The binder covered a largely helical surface of a bacterial metal-dependent hydrolase, where a nonpolar patch lay among lysines and arginines. Every structure and binding outcome described here came from computation, not from experiment.

Target sequence: MSRSSLYPEQQLQRRALAWALRLKVNPEKVVIERLPGKWGSCAPNGVVKFATDLAAMNDGFQDYVIVHELLHLRYRDHGKFFKAMMTAHVPDWREVEQELSNATTTRTLENRAVRREGSGPSKDES

Starting binder sequence: SMNEIPILRNPEEFREYLRSVINEFAEDEGLEVSEEEFQEVLAFLIDVAEIKAAANGGEVRMTKRQWFDILRVALIDDDQ

This is the structural model for those sequences.
């Protein structure tokens, strides 16, 4: 577990920084840390955070969360242009949001079911 | 067709392409787009194009369908 967490978190941070360059946004800082109840955040001072357990999710979901939070450096709310930019860069983002809504309900109770490596279910606690 | 990527030689041709895409989308959807909204949307599409070009060696490789998907969100969808 700890070795998997070490390498996937580094990959997640690199992926987020690559997206920032691609989107032409300049976060003050990109931090991977434990975030109870959410997958990411973007503070007014430009600090962008991603949950440690995001690193264990599939690439599509990682991209959705990363782009969503980074775009708040450019768009304050989820208005039409925020959503249009999401469509431009993560074309399936609405499907991911629908799956997230379903997964949040399930994950509140059993968010240990999916692992990206190995055949066992993912564990989200500890 | 909707899946073709246009061959565009310079920024002026690209801007005119984007104007034509907005006009075609508005006609297809039966939308009345004010001059102010048109310019706002055009500026937004140019911003999208600049981001895509920077990520792709100066090329914008987007189909008309992809532009229409963006425009539907920007001009039609309220909660989607």
């Amino acid at each position: 577990m700890s070795r998997s967490s070490l390498y996937p978190e580094q990959q997640l941070q690199r992926r987020a920084l690559a997206w920032a360059l691609r989107l032409k946004v300049n976060p003050e800082k990109v931090v991977i840390e434990r975030l109870p109840g959410k997958w990411g955040s973007c503070a007014p001072n430009g600090v962008v955070k991603f949950a440690t357990d995001l690193a264990a999710m599939n690439d599509g979901f990682q991209d959705y969360v990363i782009v969503h939070e980074l775009l708040h450096l450019r768009y304050r709310d989820h208005g039409k242009f925020f959503k249009a930019m999401m469509t431009a860069h993560v074309p399936d983002w609405r499907e991911v949001e629908q799956e997230l809504s379903n997964a949040t309900t399930t994950r509140t109770l059993e968010n240990r079911a999916v692992r990206r490596e190995g055949s066992g279910p993912s564990k989200d606690e500890s | 067709s909707m899946n073709e990527i246009p061959i565009l030689r310079n920024p002026e041709e690209f801007r005119e392409y984007l104007r034509s895409v907005i006009n075609e989308f508005a006609e297809d959807e039966g939308l009345e787009v004010s001059e102010e909204e048109f310019q706002e949307v055009l500026a937004f599409l140019i911003d999208v194009a600049e981001i895509k070009a920077a990520a792709n060696g100066g090329e914008v490789r987007m189909t008309k369908r992809q532009w229409f998907d963006i425009l539907r969100v920007a001009l039609i969808d309220d909660d989607q």

The binder's second and third helices lay against target Leu23, Phe81, Ala84, Met85, Ala88 and His89, while its acidic side chains paired with target Arg74, Lys80 and Arg94. Each design was made from, and compared with, the best so far, called the template.

## Design 1: positions 44, 77, 78 and 80

The first design combined Phe44→Tyr, Asp77→Glu, Asp78→Val and Gln80→Met. Phe44 had packed against target Phe81, Ala84 and Met85, Asp77 had paired with target Arg94, and the other two had grazed target Lys83. Given these mutations, the binder was predicted to bind far worse. No reliable complex emerged. Tyrosine may have pushed a hydroxyl into a nonpolar site, although any of the four could have contributed.

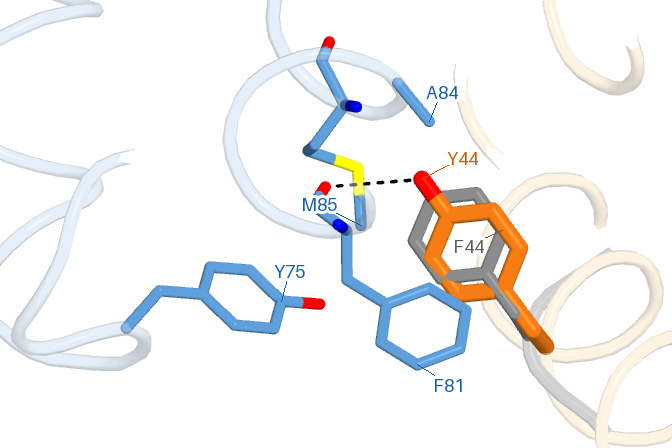
Phe44→Tyr beside target Phe81, Ala84 and Met85, with the old side chain gray, the new one orange and target residues blue. The close-ups each come from a single predicted structure, whose polar contacts are dashed; the discussion ignores those that don't recur across predictions.

## Design 2: positions 47 and 52

Asp47→Asn accompanied Lys52→Leu. Asp47 had formed a salt bridge with target Arg74. Lys52, though near the like charge of target Arg22, had packed on target His89 and hydrogen-bonded to the backbone of Ala88. Predicted binding trailed far behind the template's, and the binder's placement was uncertain. Leucine's side chain cannot form hydrogen bonds, and asparagine perhaps gave up a charge without adding useful packing.

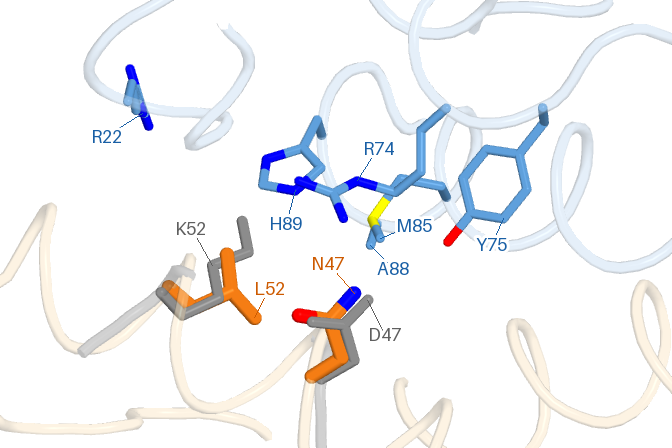
Lys52→Leu and Asp47→Asn near target Arg22, Arg74, Ala88 and His89.

## Design 3: positions 44 and 50

Phe44→Ile replaced the ring on the target's nonpolar patch, and Glu50→Gln altered a residue that brushed target Lys24. The predicted effect was weaker binding. Gln50 remained marginal, while Ile44 touched target Lys80 and Phe81 but missed Ala84 and Met85. Binder Ile70 picked up Ala84, yet the shorter, branched side chain at 44 probably left the patch underfilled.

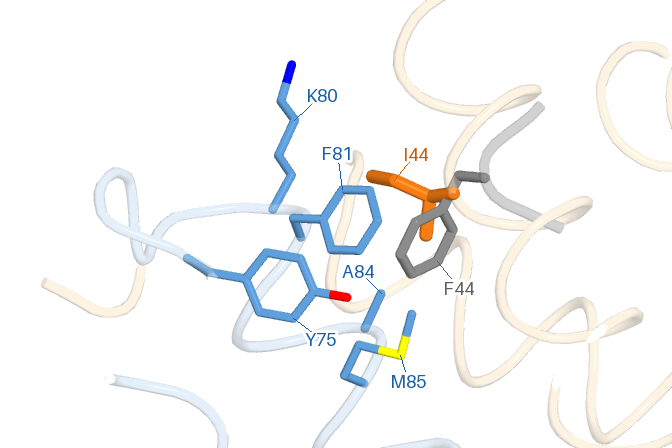
Phe44→Ile among target Lys80, Phe81, Ala84 and Met85.

## Design 4: positions 40 and 44

Glu40→Arg and Phe44→Met changed two residues that packed on target Phe81. With this pair, the binder was expected to bind worse. Both still touched Phe81, and Met44 kept target Ala84 but lost Met85. Binder Ile51 also lost Met85, while a new salt bridge formed elsewhere between binder Asp79 and target Lys83. Flexible methionine may have filled the site poorly, and arginine added positive charge near target Lys80.

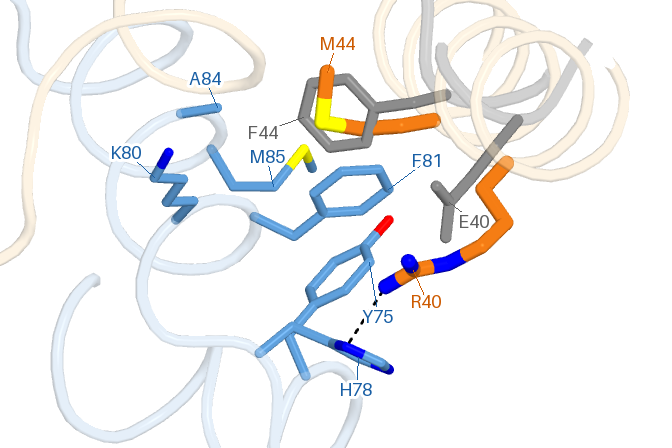
Phe44→Met and Glu40→Arg near target Lys80, Phe81, Ala84 and Met85.

## Design 5: positions 44, 47, 51 and 79

This design carried Phe44→Trp, Asp47→Val, Ile51→Asn and Asp79→Ser. Phe44 had covered the patch, Asp47 had paired with target Arg74, and Ile51 had packed on target Leu23, Met85 and His89. Asp79 had no steady contact. Modelled binding fell far short of the template's, with no dependable pose. A polar amide at 51 and an oversized ring at 44 were both plausible causes.

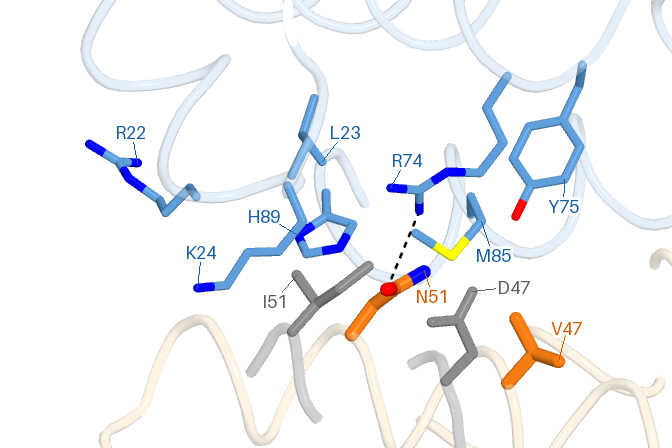
Ile51→Asn and Asp47→Val near target Leu23, Arg74, Met85 and His89.

## Design 6: positions 47 and 78

Asp47→Phe removed the partner of target Arg74, and Asp78→Ala shortened a residue that had skimmed target Lys83. The predicted effect was stronger binding, and this design became the template. Phe47 packed on Arg74, while Ala78 packed on target Lys80 and hydrogen-bonded through its backbone to Lys83. Binder Ile51 gained target Lys24, although Val48 and Ala74 each lost a contact. Arginine and lysine offer hydrocarbon stems as well as charges, so packing may have repaid the lost salt bridge. Neither mutation was tested alone.

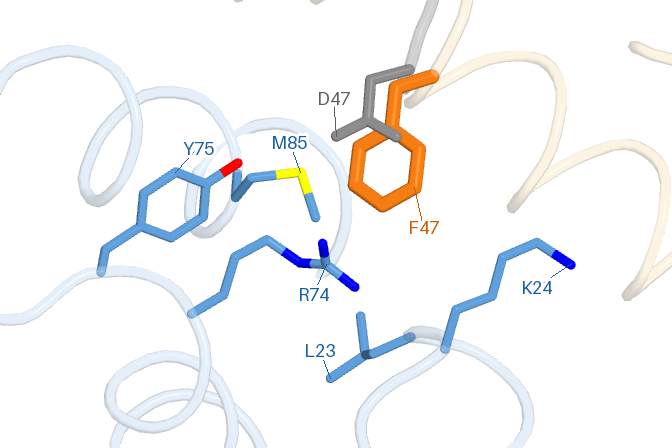
Asp47→Phe beside target Arg74, Tyr75 and Met85.

## Design 7: positions 40, 50, 51 and 73

The mutations were Glu40→Arg, Glu50→Asp, Ile51→Lys and Val73→Leu. In the new template, Glu40 had paired with target Lys80, and Glu50 had grazed target Lys24. Ile51 had packed on target Leu23, Lys24, Met85 and His89, and Val73 on target Lys83, Ala84 and Thr87. So altered, the binder was predicted to bind much worse. It found no convincing position, perhaps because two new positive charges faced an already basic surface.

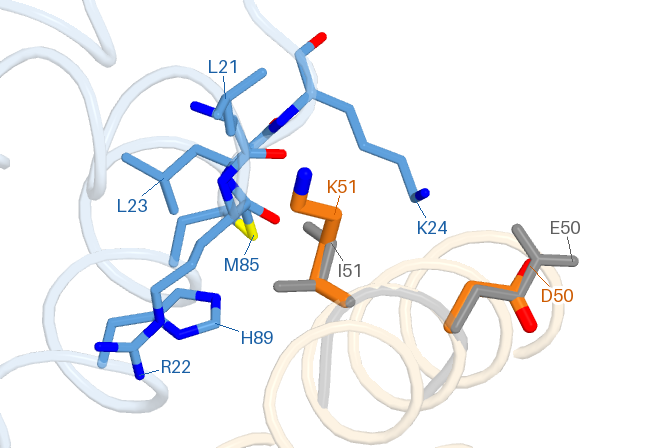
Ile51→Lys and Glu50→Asp, laid onto the template's pose, near target Leu23, Lys24, Met85 and His89.

## Design 8: positions 37, 40, 47 and 69

Glu37→Asp, Glu40→Trp, Phe47→Trp and Asp69→Ser came together. Both glutamates had formed salt bridges with target Lys80, Phe47 had rested on target Arg74, and Asp69 had just reached target Thr87. Computed binding lagged far behind the template's, and no trustworthy complex formed. Removing one acid and shortening the other may have left Lys80 unpaired, while two tryptophans could have crowded the interface.

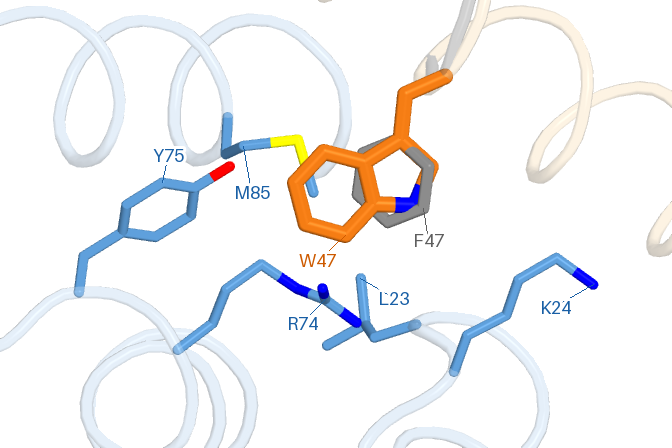
Phe47→Trp, laid onto the template's pose, beside target Arg74, Tyr75 and Met85.

## Design 9: position 74

Ala74→Leu enlarged a binder residue that had only lightly touched target Lys80, Phe81 and Ala84. The expected effect was tighter binding, and the mutation was carried into the template. Leu74 packed against all three. As the sole change, it could take the credit, and it probably filled a gap that alanine's methyl group had left open.

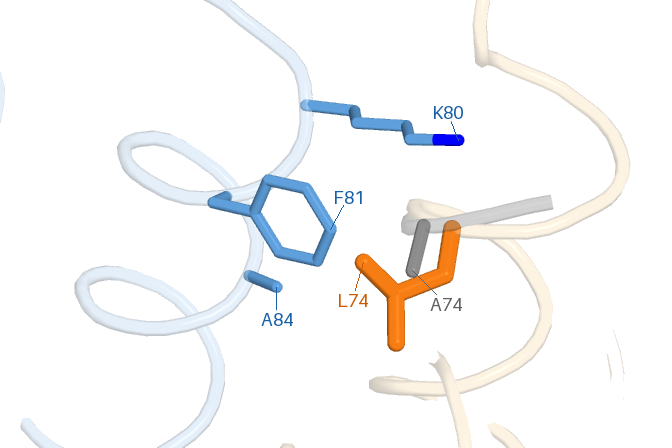
Ala74→Leu facing target Lys80, Phe81 and Ala84.

## Design 10: positions 47, 51, 73 and 74

Phe47→Met, Ile51→Trp, Val73→Ile and Leu74→Trp changed four packing residues. Phe47 had touched target Arg74 and Met85, and Ile51 target Leu23, Lys24 and His89. Val73 and Leu74 had flanked target Ala84. With these mutations, the binder was expected to bind far less well. Its pose was unresolved. All four sites stayed hydrophobic, which suggested a problem of shape, possibly the bulk of the tryptophans.

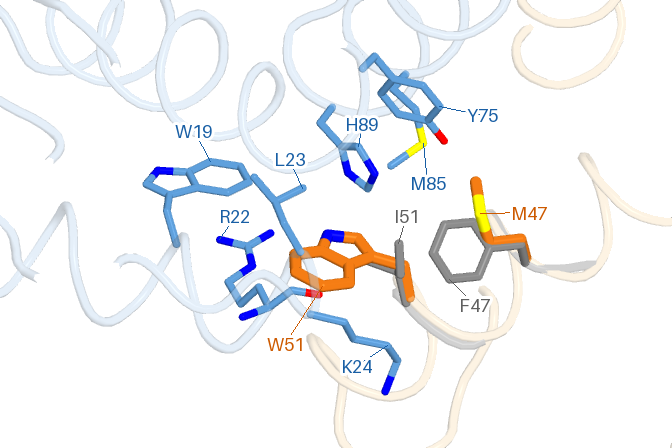
Ile51→Trp and Phe47→Met, laid onto the template's pose, near target Leu23, Lys24, Met85 and His89.

## Design 11: positions 44 and 74

Phe44→Ala and Leu74→Gln replaced two residues that shared target Phe81 and Ala84. Predicted binding was far below the template's. Ala44 retained only Phe81, while Gln74 packed on target Lys80 and hydrogen-bonded to its backbone. Neighboring contacts shifted, and binder Ile51 lost target His89. One new hydrogen bond apparently could not replace so much nonpolar packing.

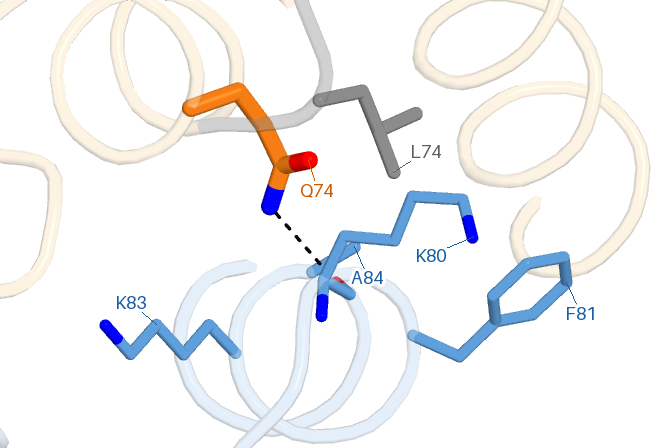
Leu74→Gln beside target Lys80, Phe81 and Ala84.

## Design 12: positions 37 and 69

Glu37→Gln and Asp69→Asn neutralized two acids that, in this template, only brushed target Lys80 and Thr87, respectively. Binding was expected to become neither stronger nor weaker, and the template was retained. Gln37 had no steady contact, and Asn69 still grazed Thr87. These peripheral charges seemed to contribute little.

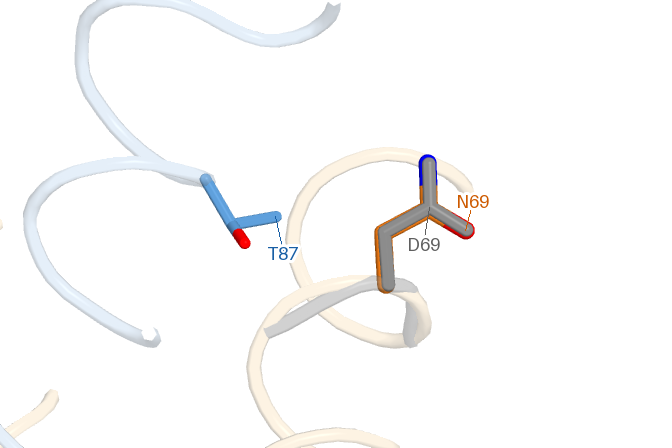
Asp69→Asn near target Thr87.

## Design 13: positions 12, 51, 77 and 79

This design joined Glu12→Arg, Ile51→Leu, Asp77→Glu and Asp79→Asn. Glu12 had no steady contact, and Ile51 had packed on target Leu23, Lys24 and His89. Asp77 and Asp79 had by now only slight contact with target Arg94 and Lys83, respectively. Given these four mutations, the binder was predicted to bind better, and they entered the template together. Leu51 exchanged Leu23 for target Met85, and Glu77 formed a salt bridge with Arg94, while Arg12 and Asn79 made no lasting contact. Glutamate's longer reach and leucine's different branching were plausible, but unseparated, sources of the gain.

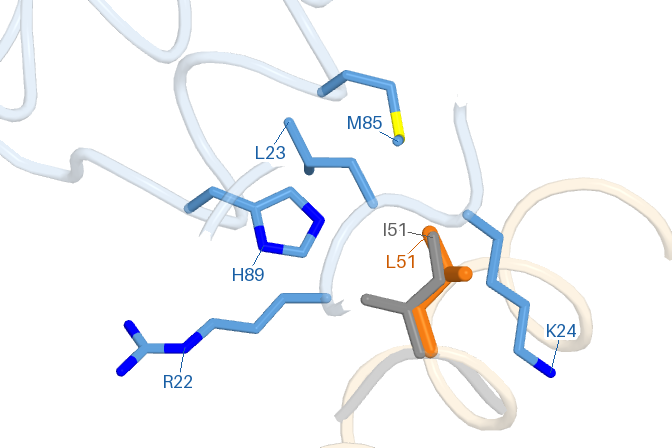
Ile51→Leu among target Leu23, Lys24, Met85 and His89.

## Design 14: positions 47, 51, 54 and 74

The mutations were Phe47→Trp, Leu51→Arg, Ala54→Gly and Leu74→Gln. Phe47 and Leu51 had shared target Met85, Ala54 had skimmed target Lys24, and Leu74 had packed on target Lys80, Phe81 and Ala84. Modelled binding trailed the template's by a wide margin, without a credible pose. Charged or polar groups probably suited the two leucine sites poorly, and glycine may have loosened the helix.

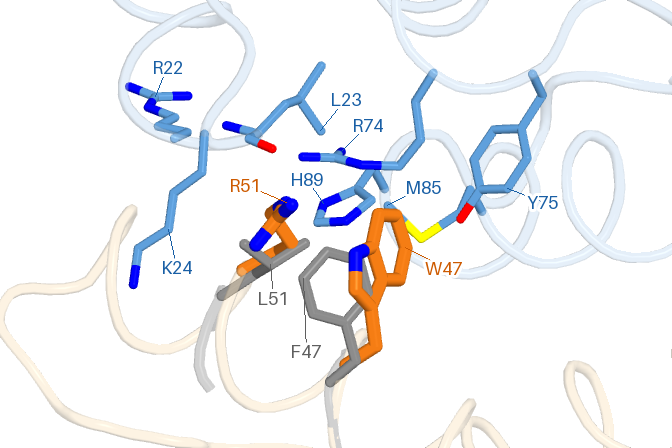
Leu51→Arg and Phe47→Trp, laid onto the template's pose, near target Lys24, Arg74, Met85 and His89.

## Design 15: positions 40, 70, 74 and 77

Glu40→Ile, Ile70→Glu, Leu74→Phe and Glu77→Val were combined. The glutamates had paired with target Lys80 and Arg94, Ile70 had packed on target Ala88, and Leu74 had lain against target Phe81 and its neighbors. The computed effect was much weaker binding. No arrangement could be modelled with confidence. Neither salt bridge remained possible, a charge replaced a nonpolar contact, and Phe74 may have been too large.

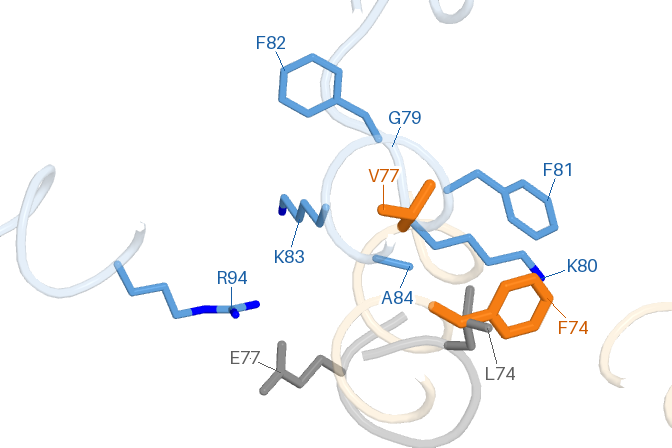
Leu74→Phe and Glu77→Val, laid onto the template's pose, near target Lys80, Phe81, Ala84 and Arg94.

## Design 16: position 44

Phe44→Ile was made alone, removing the ring that spanned target Phe81, Ala84 and Met85. With this mutation, the binder was predicted to bind worse. Ile44 reached only Phe81, and binder Leu51 lost Met85 as well. This isolated what design 3 had suggested: a hydrophobic side chain was apparently insufficient without phenylalanine's shape and reach.

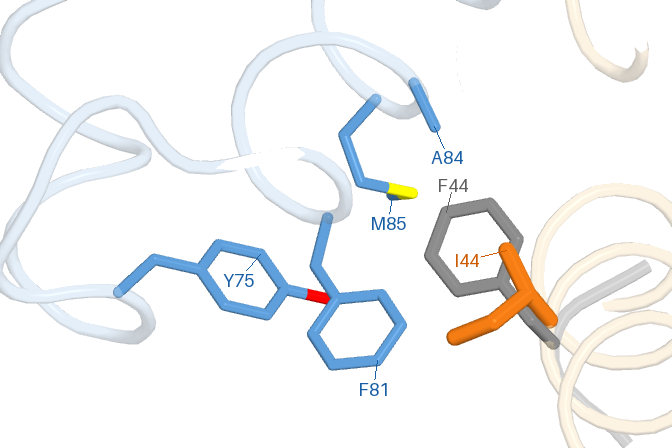
Phe44→Ile beside target Phe81, Ala84 and Met85.

## What the target wanted

Design 13 was the best overall, with a confidently modelled interface and predicted binding far better than the starting binder's. It carried Glu12→Arg, Asp47→Phe, Ile51→Leu, Ala74→Leu, Asp77→Glu, Asp78→Ala and Asp79→Asn.

Final binder sequence: SMNEIPILRNPREFREYLRSVINEFAEDEGLEVSEEEFQEVLAFLIFVAELKAAANGGEVRMTKRQWFDILRVLLIEANQ

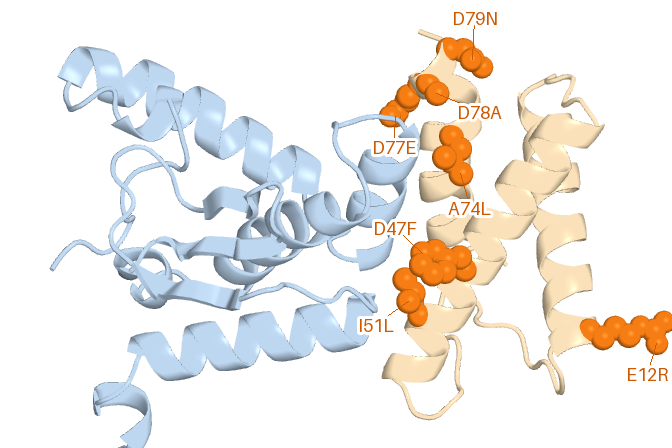
The final complex, with the target pale blue, the binder pale orange and side chains that differ from the start as orange spheres.

The predictions favored closely fitted nonpolar side chains over target Phe81, Ala84 and Met85. Single mutations gave the firmest evidence, supporting phenylalanine at binder position 44 and leucine at 74. Binder Phe47 extended the packing to target Arg74, and Leu51 to target Lys24 and His89. Binder Val48, Ile70 and Lys52 met target Ala88, while the small Ala55, Val73 and Ala78 completed the surface.

At the rim, the favored design paired glutamates at binder positions 40 and 77 with target Lys80 and Arg94, whereas the charges at 37 and 69 appeared dispensable. Although mostly drawn from combined mutations, the predictions argued against replacing Phe44, placing polar or charged residues at 51 or 74, putting arginine at 40, or forcing tryptophan into the interface.